The target is V-type ATP synthase subunit F from Thermosphaera aggregans.

Target sequence: MVEVKQSLFTEKKILVVGDPVLGLIGVAAGADALVYRNNCEELVSELKKSIQNYNVLIYFRNIEDDCKNFRDYVPSLKEMVLTIPLDHPKEVGKIEVAEYYKSLVKKYLGISIEF

Starting minibinder sequence: SKDKEKALKRIKKIQKLIEILKKMAEKLDDTEYIRERIELIQEKVKKLKEKVKKGEKKSIEAYIELIIILLELSNLFYQILDLEEEKKEEEKKQ

Computed backbone of the complex, before any changes:
């Protein structure tokens, strides 16, 4: 049990894990991205090497369906870093989309980051 | 600083993307909701740009807010593509 203290000032970042389009979204926002290109072993290997550098992990749930090694690793990730599973923007509704994503983020981030 | 310049560069690219989506939606019927959302996003990005110009540090919450903005933009893009496909299909049936 390690309390997050002033280490937030050490430039730990957000990592986005998704397909190439969602990776571009992460980079455009100023986050880092790890792009899943259907190589499950490579994805998990790279993630294990780098996850300690990040405060928040955002990933798209459909990766769990395609990559068993990633799915098996998710419980460990949730113990190590604030983890936000999201739905792909093609798969969400057409109305109040921003509110939907905000509610998911609030659900997984908890009170310490909520305004 | 270099971080400020990088952030402004990213914001300018996002503003260009927003303009492209706006023009795509304007060419189609039944996009009033989509265009309203694009305009609201455009105002949010403008306000963020001004904060960056003033040198305000970007919190982790600000990074996440920008990701949510981009996810909504991506969703709106897919909605526009769906409407374009529907228009083509309707024209073929006539």
């Amino acid at each position: 049990m390690v309390e997050v203290k002033q280490s937030l000032f050490t430039e730990k970042k957000i990592l986005v894990v998704g397909d190439p389009v969602l990776g571009l979204i992460g980079v455009a926002a100023g986050a880092d991205a790890l792009v899943y290109r259907n190589n499950c072993e490579e994805l998990v290997s790279e993630l294990k090497k780098s996850i300690q550098n990040y405060n928040v992990l955002i990933y798209f749930r459909n990766i769990e369906d395609d990559c068993k090694n990633f799915r098996d690793y998710v419980p460990s990730l949730k113990e190590m870093v604030l983890t936000i599973p999201l739905d792909h923007p093609k798969e969400v509704g057409k109305i109040e989309v921003a509110e939907y994503y905000k509610s998911l983020v609030k659900k997984y981030l908890g009170i310490s980051i909520e305004f | 600083s270099k971080d400020k310049e990088k952030a402004l560069k990213r914001i300018k690219k996002i503003q260009k993307l927003i303009e492209i989506l706006k023009k795509m939606a304007e060419k189609l019927d039944d996009t009033e909701y989509i265009r309203e959302r694009i305009e609201l996003i455009q105002e949010k990005v403008k306000k963020l740009k001004e904060k960056v110009k003033k040198g305000e540090k970007k919190s982790i919450e600000a990074y996440i807010e920008l990701i949510i903005i981009l996810l909504e933009l991506s969703n709106l893009f897919y909605q526009i593509l769906d409407l374009e496909e529907e228009k083509k299909e309707e024209e073929k049936k006539q």

All structures and binding effects described here are computed predictions, not laboratory measurements.

The first mutant carries L71W in helix 3 of the binder, where the leucine rests against target F60, P89 and Y101. The mutation is predicted to destabilize the complex greatly. No reliable binding pose emerges, so the tryptophan's contacts are unknown, but its double ring may be too bulky for a space that accommodates leucine.

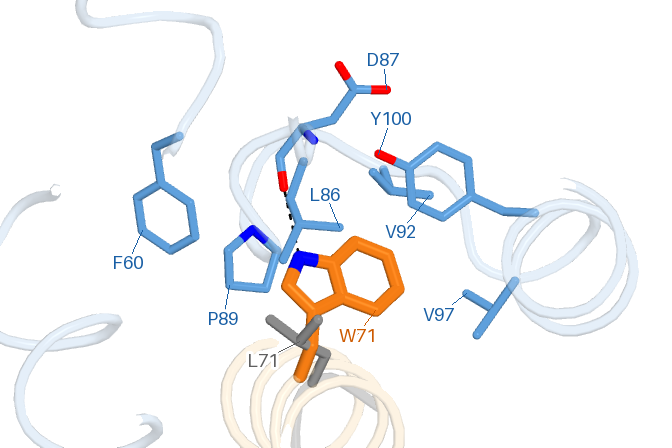
L71W near target F60, P89 and V97, with the old side chain in gray, the new one in orange and target residues in blue. Only one of the repeated predictions is pictured each time, with dashes for its possible hydrogen bonds; only those that persist from model to model count as bonds in the text.

L71Y places a different aromatic residue at that site, together with L66F, which replaces a helix 3 leucine touching target A29. Predicted binding is much weaker than for the starting design, and the binder cannot be placed with confidence. Crowding at position 71 would fit the tryptophan result, although the enlarged residue 66 could also contribute.

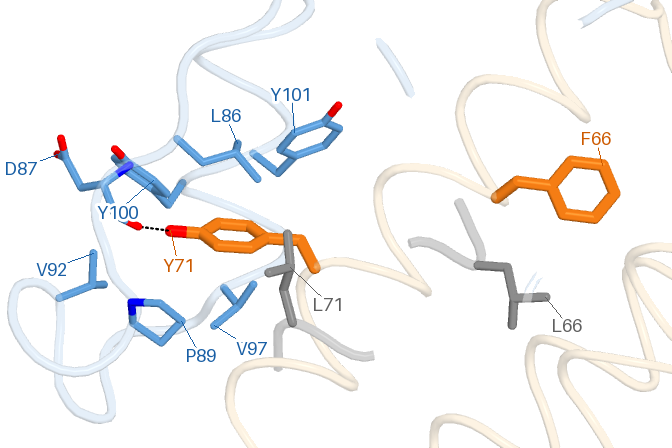
L71Y and L66F, with target residues including L86, P89 and Y101.

E61I and N75V make two polar sites on helix 3 hydrophobic. E61 lies against target I113, while N75 touches target V97 and hydrogen-bonds to the backbone of P89 and G93. Computed binding goes down, and the pose is uncertain. Valine's side chain cannot form the asparagine's hydrogen bonds, a plausible cost, though the pair does not isolate it.

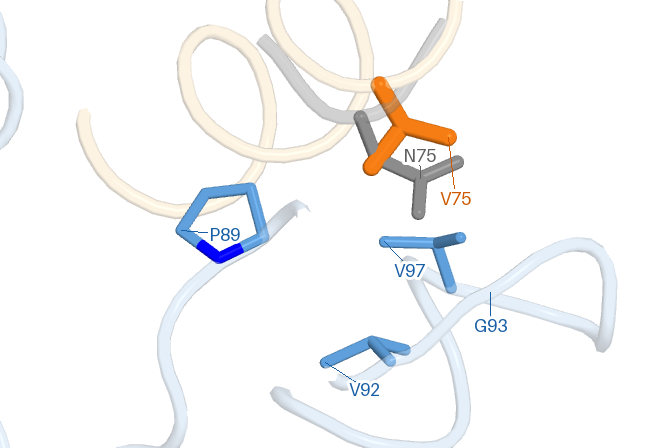
N75V beside target P89, G93 and V97.

Also on helix 3, L70I alters a leucine that meets target I25, A28 and A29, and E72I replaces a glutamate next to target V97. This mutant is predicted to bind more weakly. Its placement is too doubtful for contacts to explain why, although isoleucine branches close to the backbone and may fit less easily at either site.

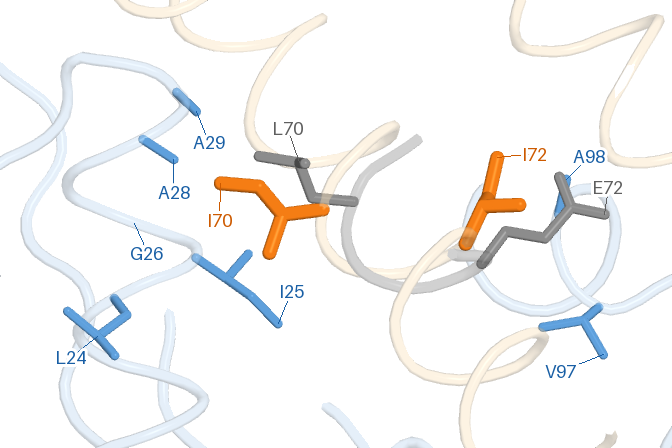
L70I and E72I overlaid on the earlier design's pose, near target I25, A28, A29 and V97.

I14V shortens a residue in the binder's helix 1 that only grazes target A28, while E72M replaces the glutamate beside target V97. The modelled interface deteriorates. Binder V14 makes no lasting contact, and M72 reaches target A98 and F115. Backbone hydrogen bonds appear elsewhere, but binder E61, Y63 and I68 lose some packing, and binder D3 approaches the similarly charged target E11. These costs may outweigh the gains.

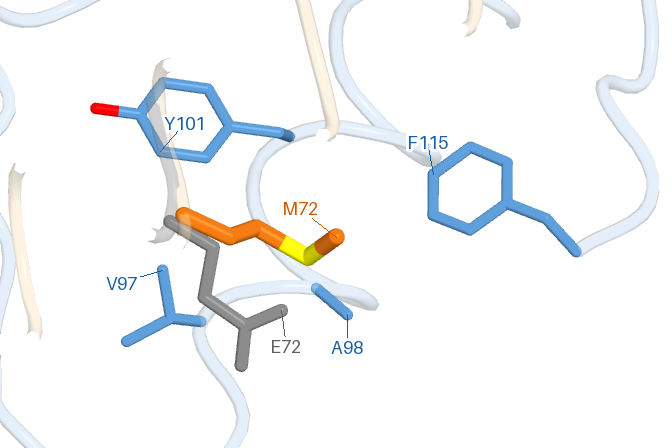
E72M among target V97, A98, Y101 and F115.

K44Q removes a positive charge on helix 2 that sits near target K102, and L71I reshapes the side chain facing target F60, P89 and Y101. Computed binding goes down sharply, with no dependable pose. Relieving repulsion would ordinarily help, so suspicion falls on position 71, which may need leucine's particular shape as well as its hydrophobicity.

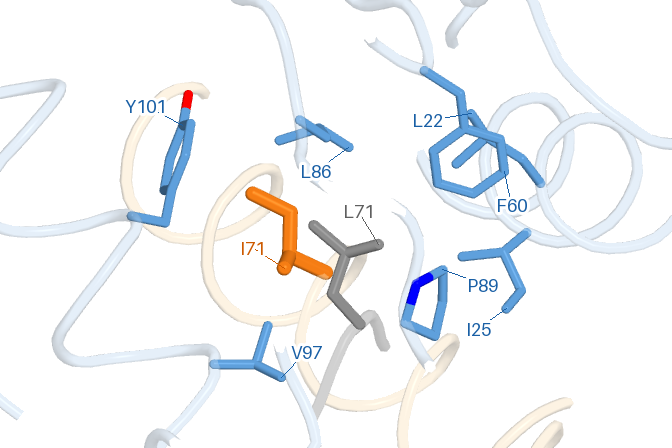
L71I surrounded by target L22, F60, P89 and Y101.

E65V changes a helix 3 glutamate that has no consistent contact with the target. The mutation is predicted to stabilize the complex. The valine settles against target I113 and F115, binder K44 also reaches F115, and binder K58 gains a hydrogen bond to the backbone of target A29. A small nonpolar side chain probably suits the target's hydrophobic tail better than a charged one. This mutant becomes the parent sequence, on which the next mutations are made.

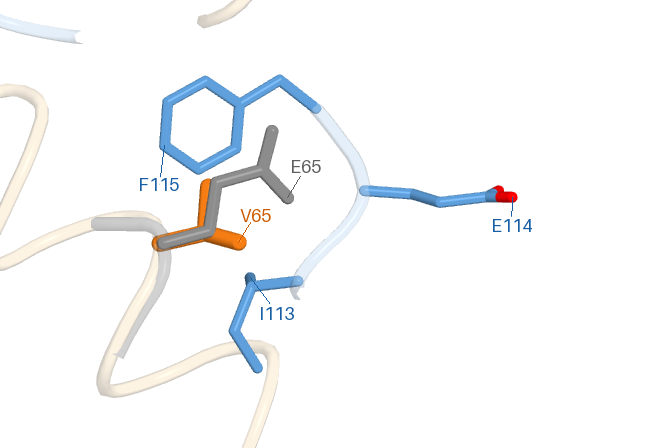
E65V alongside target I113, E114 and F115.

R10H replaces a helix 1 arginine lying against target A28 and G30, and I64P replaces a helix 3 isoleucine touching target V105. Predicted binding is far weaker than for the parent sequence, and the binder has no clear placement. Proline lacks the backbone hydrogen that a helix uses for bonding and may distort helix 3, while histidine may lack the arginine's reach.

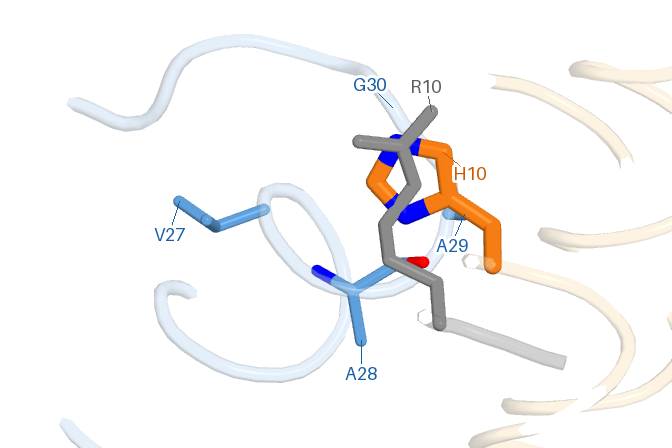
R10H near target V27, A28, A29 and G30.

The next mutant combines E61L and N75I. In the parent sequence, E61 contacts target I111 and I113, and N75 retains its hydrogen bonds to the backbone of target P89 and G93. The modelled interface deteriorates severely, leaving no trustworthy pose. As with valine, a nonpolar residue 75 may leave the target's backbone without a partner, although both mutants also alter position 61.

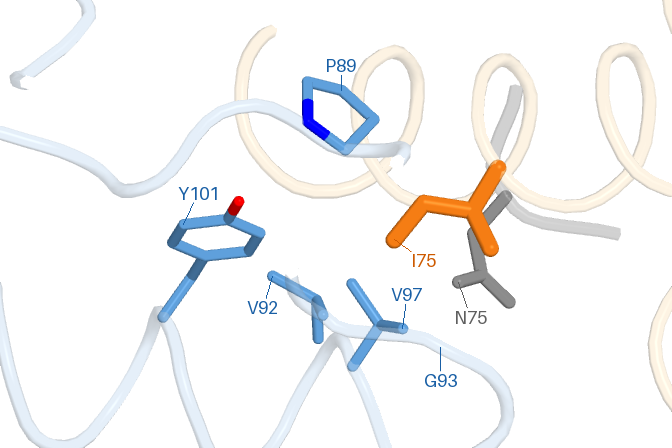
N75I beside target P89, G93, V97 and Y101.

E72Q, on its own, neutralizes the glutamate resting on target V97 while preserving its size. Computed binding goes down. The glutamine touches target A98 instead, and binder I68 loses contact with target K102. That small rearrangement may be responsible, but the contacts offer no firm explanation.

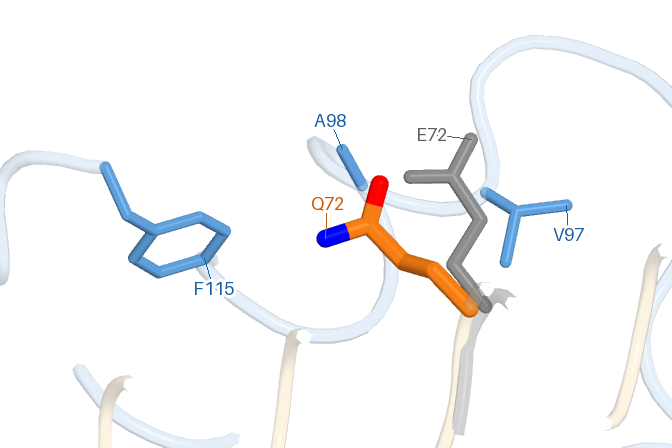
E72Q with target V97, A98 and F115.

On helix 2, Y33H replaces a tyrosine that leans on target I95 and hydrogen-bonds to the backbone of E96. The mutant is predicted to bind more weakly. Histidine keeps no stable contact, probably because it is too short to span the gap. New hydrogen bonds from binder R37 and K57 to the target's backbone apparently do not compensate.

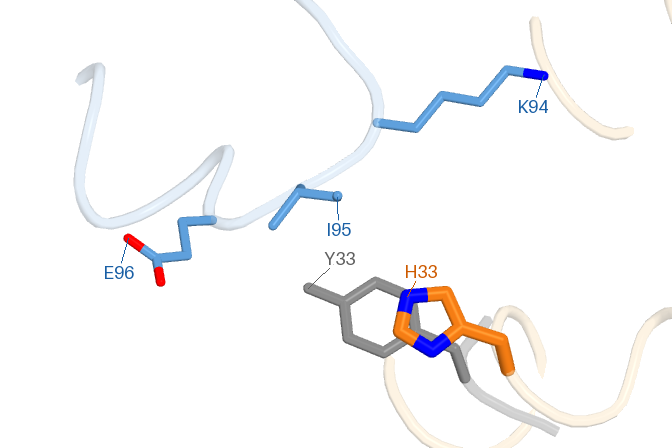
Y33H next to target K94, I95 and E96.

I64L and L70V are conservative mutations on helix 3, where I64 meets target V105 and L70 covers target I25, A28 and A29. Together they are predicted to destabilize the complex markedly. L64 turns to target L109, I111 and I113, while V70 retains only I25, and binder Y78 loses contact with target P89. The shorter valine may leave the target's helix poorly covered, though either mutation could disturb the fit.

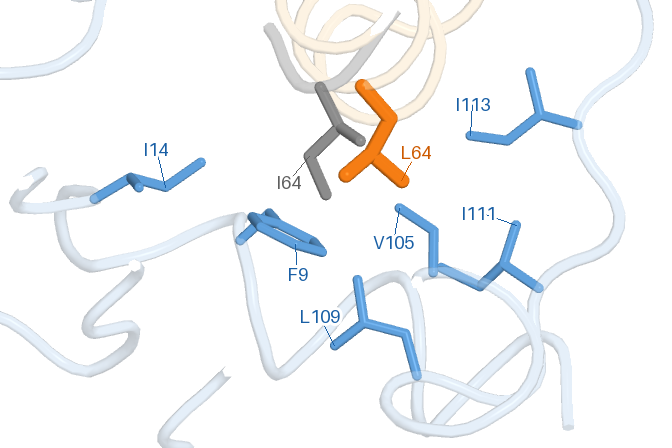
I64L among target V105, L109, I111 and I113.

L70I now appears alone, changing only the branching of the side chain against target I25, A28 and A29. Predicted binding is much weaker. Isoleucine touches the same residues, but elsewhere binder R10 parts from target A28, binder Y78 parts from target P89, and binder K58 loses its hydrogen bond. The local contacts do not explain so large an effect; the different shape may subtly alter how the whole binder sits.

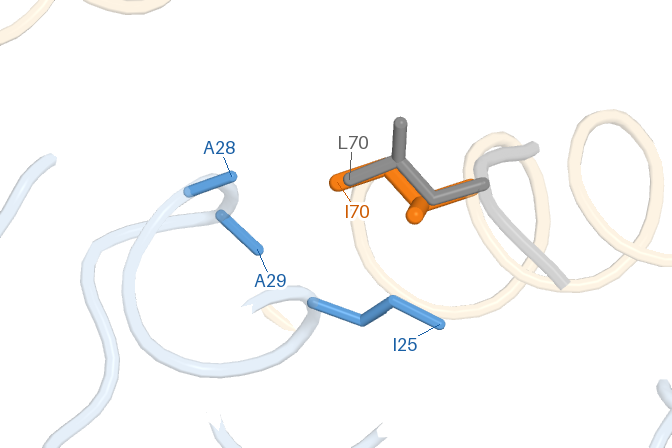
L70I facing target I25, A28 and A29.

E61P introduces proline near the start of helix 3, where the glutamate touches target I111 and I113, and L66N puts a polar residue in place of the leucine on target A29. The modelled interface improves. P61 rests against target L109, and N66 only brushes A29. Helix 1 engages differently, with R10 reaching target L24 and V27, and I11 reaching target A28. Proline is generally easier to accommodate in a helix's first turn, and a smaller residue 66 may let helix 1 approach, but their contributions cannot be separated. Both join E65V in the parent sequence.

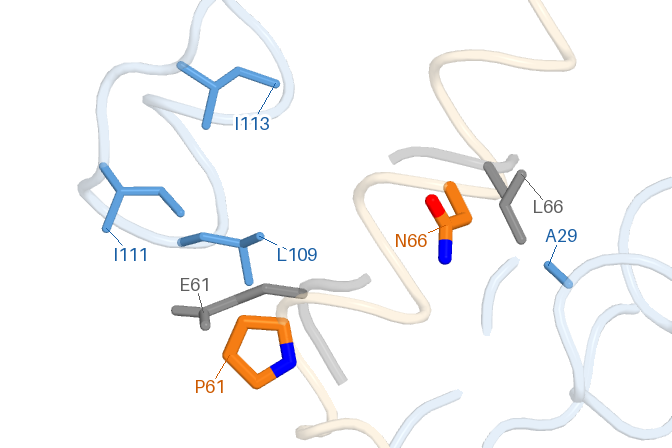
E61P and L66N with target A29, L109, I111 and I113.

Y63K replaces a helix 3 tyrosine lying across target I14, A29 and G30, while N75D puts a charge on the residue that hydrogen-bonds to target P89 and G93. Computed binding goes down steeply. K63 stays against target I14 and hydrogen-bonds to the backbone of G30, but D75 makes only glancing contacts. The pose shifts, and binder R10 leaves target L24, V27 and A28. A likely cause is that aspartate, unlike asparagine, cannot donate hydrogen bonds to backbone carbonyls.

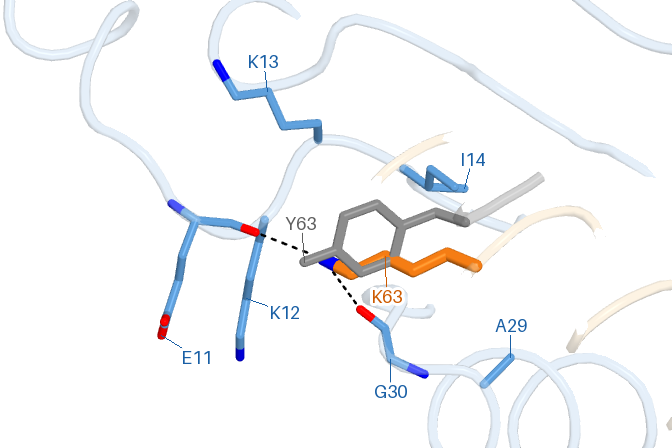
Y63K near target E11, I14, A29 and G30.

R37L replaces a helix 2 arginine that hydrogen-bonds to the backbone of target F115, and Y78A removes a helix 3 ring resting on target H88, P89 and K90. The mutant is predicted to bind far more weakly, and no convincing pose is found. Leucine cannot supply that hydrogen bond and alanine covers little surface, so either loss could matter.

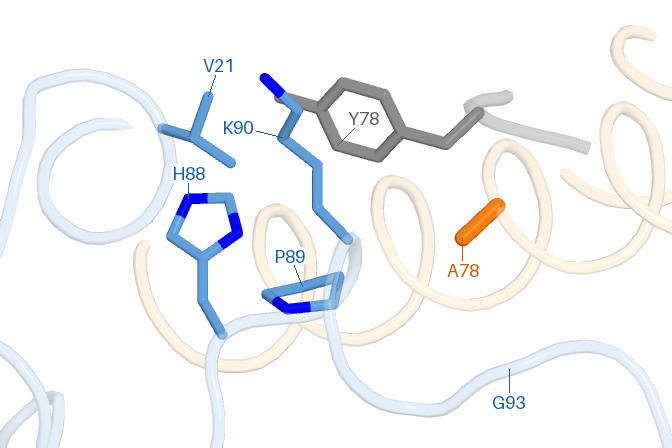
Y78A overlaid on the earlier design's pose, beside target H88, P89 and K90.

Y63K is next paired with E72Q. In the parent sequence, Y63 contacts target I14, A29 and G30, and E72 now lies against target A98 and Y101. Predicted binding is stronger. K63 forms a salt bridge with target E11 while still touching target I14 and G30, and Q72 meets target Y101 and F115. Binder K13 and I14 also gain contacts with target L24 and I25, respectively. The salt bridge plausibly helps, and the result points to N75D as the likelier liability in the earlier pairing. E72Q was unfavorable alone in an older parent, so it may be either helpful here or merely tolerated. Both mutations are carried forward.

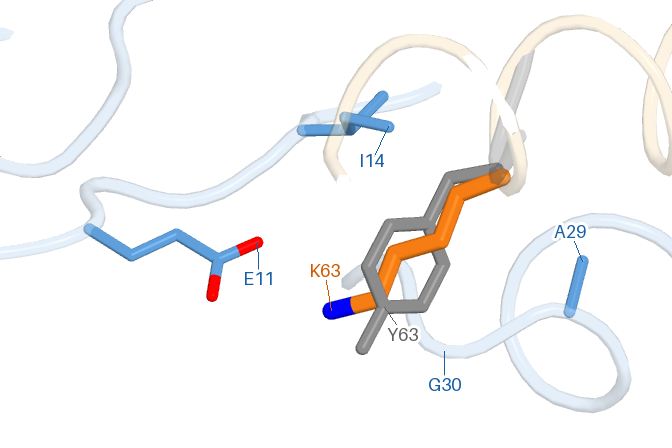
Y63K with target E11, I14, A29 and G30.

K63S shortens the lysine that pairs with target E11, and I69R puts a charged residue where helix 3 touches target I113 and F115. The mutations are predicted to destabilize the complex severely, and the pose cannot be established. Serine cannot form the salt bridge, and arginine probably suits the hydrophobic tail poorly. The parent sequence is retained.

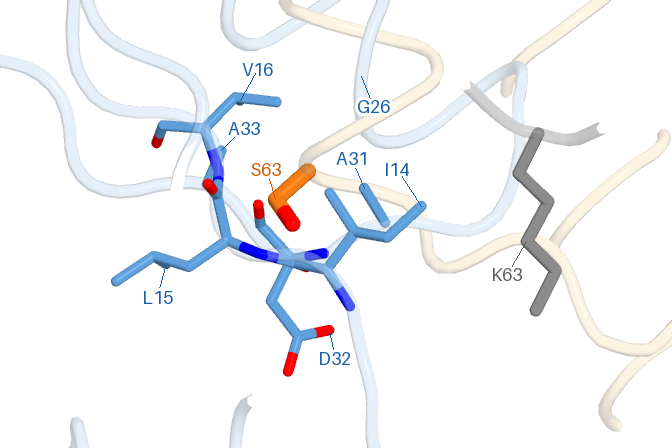
K63S overlaid on the earlier design's pose, near target I14, V16, G26 and A31.

The best design overall carries E61P, Y63K, E65V, L66N and E72Q. It is predicted to bind much more tightly than the starting design, and its interface is modelled with confidence.

Final sequence: SKDKEKALKRIKKIQKLIEILKKMAEKLDDTEYIRERIELIQEKVKKLKEKVKKGEKKSIPAKIVNIIILLQLSNLFYQILDLEEEKKEEEKKQ

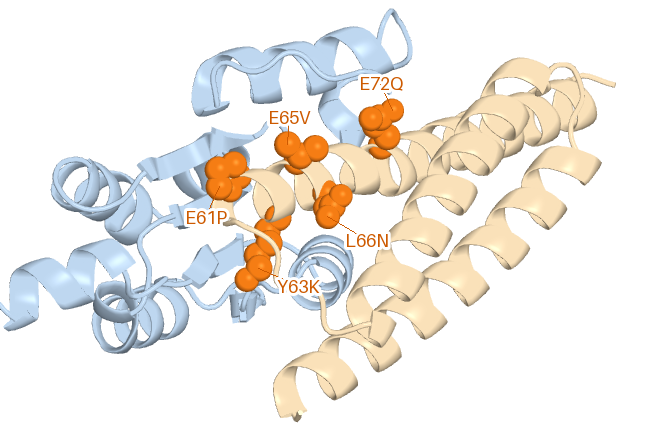
The whole final complex, with the target in pale blue, the binder in pale orange and side chains that differ from the start as orange spheres.

Against this target, the predictions favor a binder whose helix 3 presents a closely fitted hydrophobic face. Binder I64 and I67 cover the region around target I58, L70 meets target I25, and L71 sits against target L22, F60 and Y101. Leucine is preferred at 70 and apparently at 71, so shape seems to matter as much as hydrophobicity. Binder I69 contacts target I113 and F115, while helix 1, including R10, lies along the target's helix from L24 to A28.

Around that core, the predictions favor asparagine at binder position 75 for backbone hydrogen bonds, tyrosine at 78 against target H88 to K90, and lysine at 63 near target E11. Some preferences depend on context. Binder K63 is favored together with Q72, and P61 together with N66. Valine at 65 and tyrosine at 33 are each preferred in single comparisons, although neither is among the final contacts.

The modelled results argue against aromatic residues at 71, branching near the backbone at 70, and nonpolar or acidic residues at 75. With less certainty, because each is tested only once and in a pair, they also disfavor proline at 64, alanine at 78, serine at 63 and arginine at 69.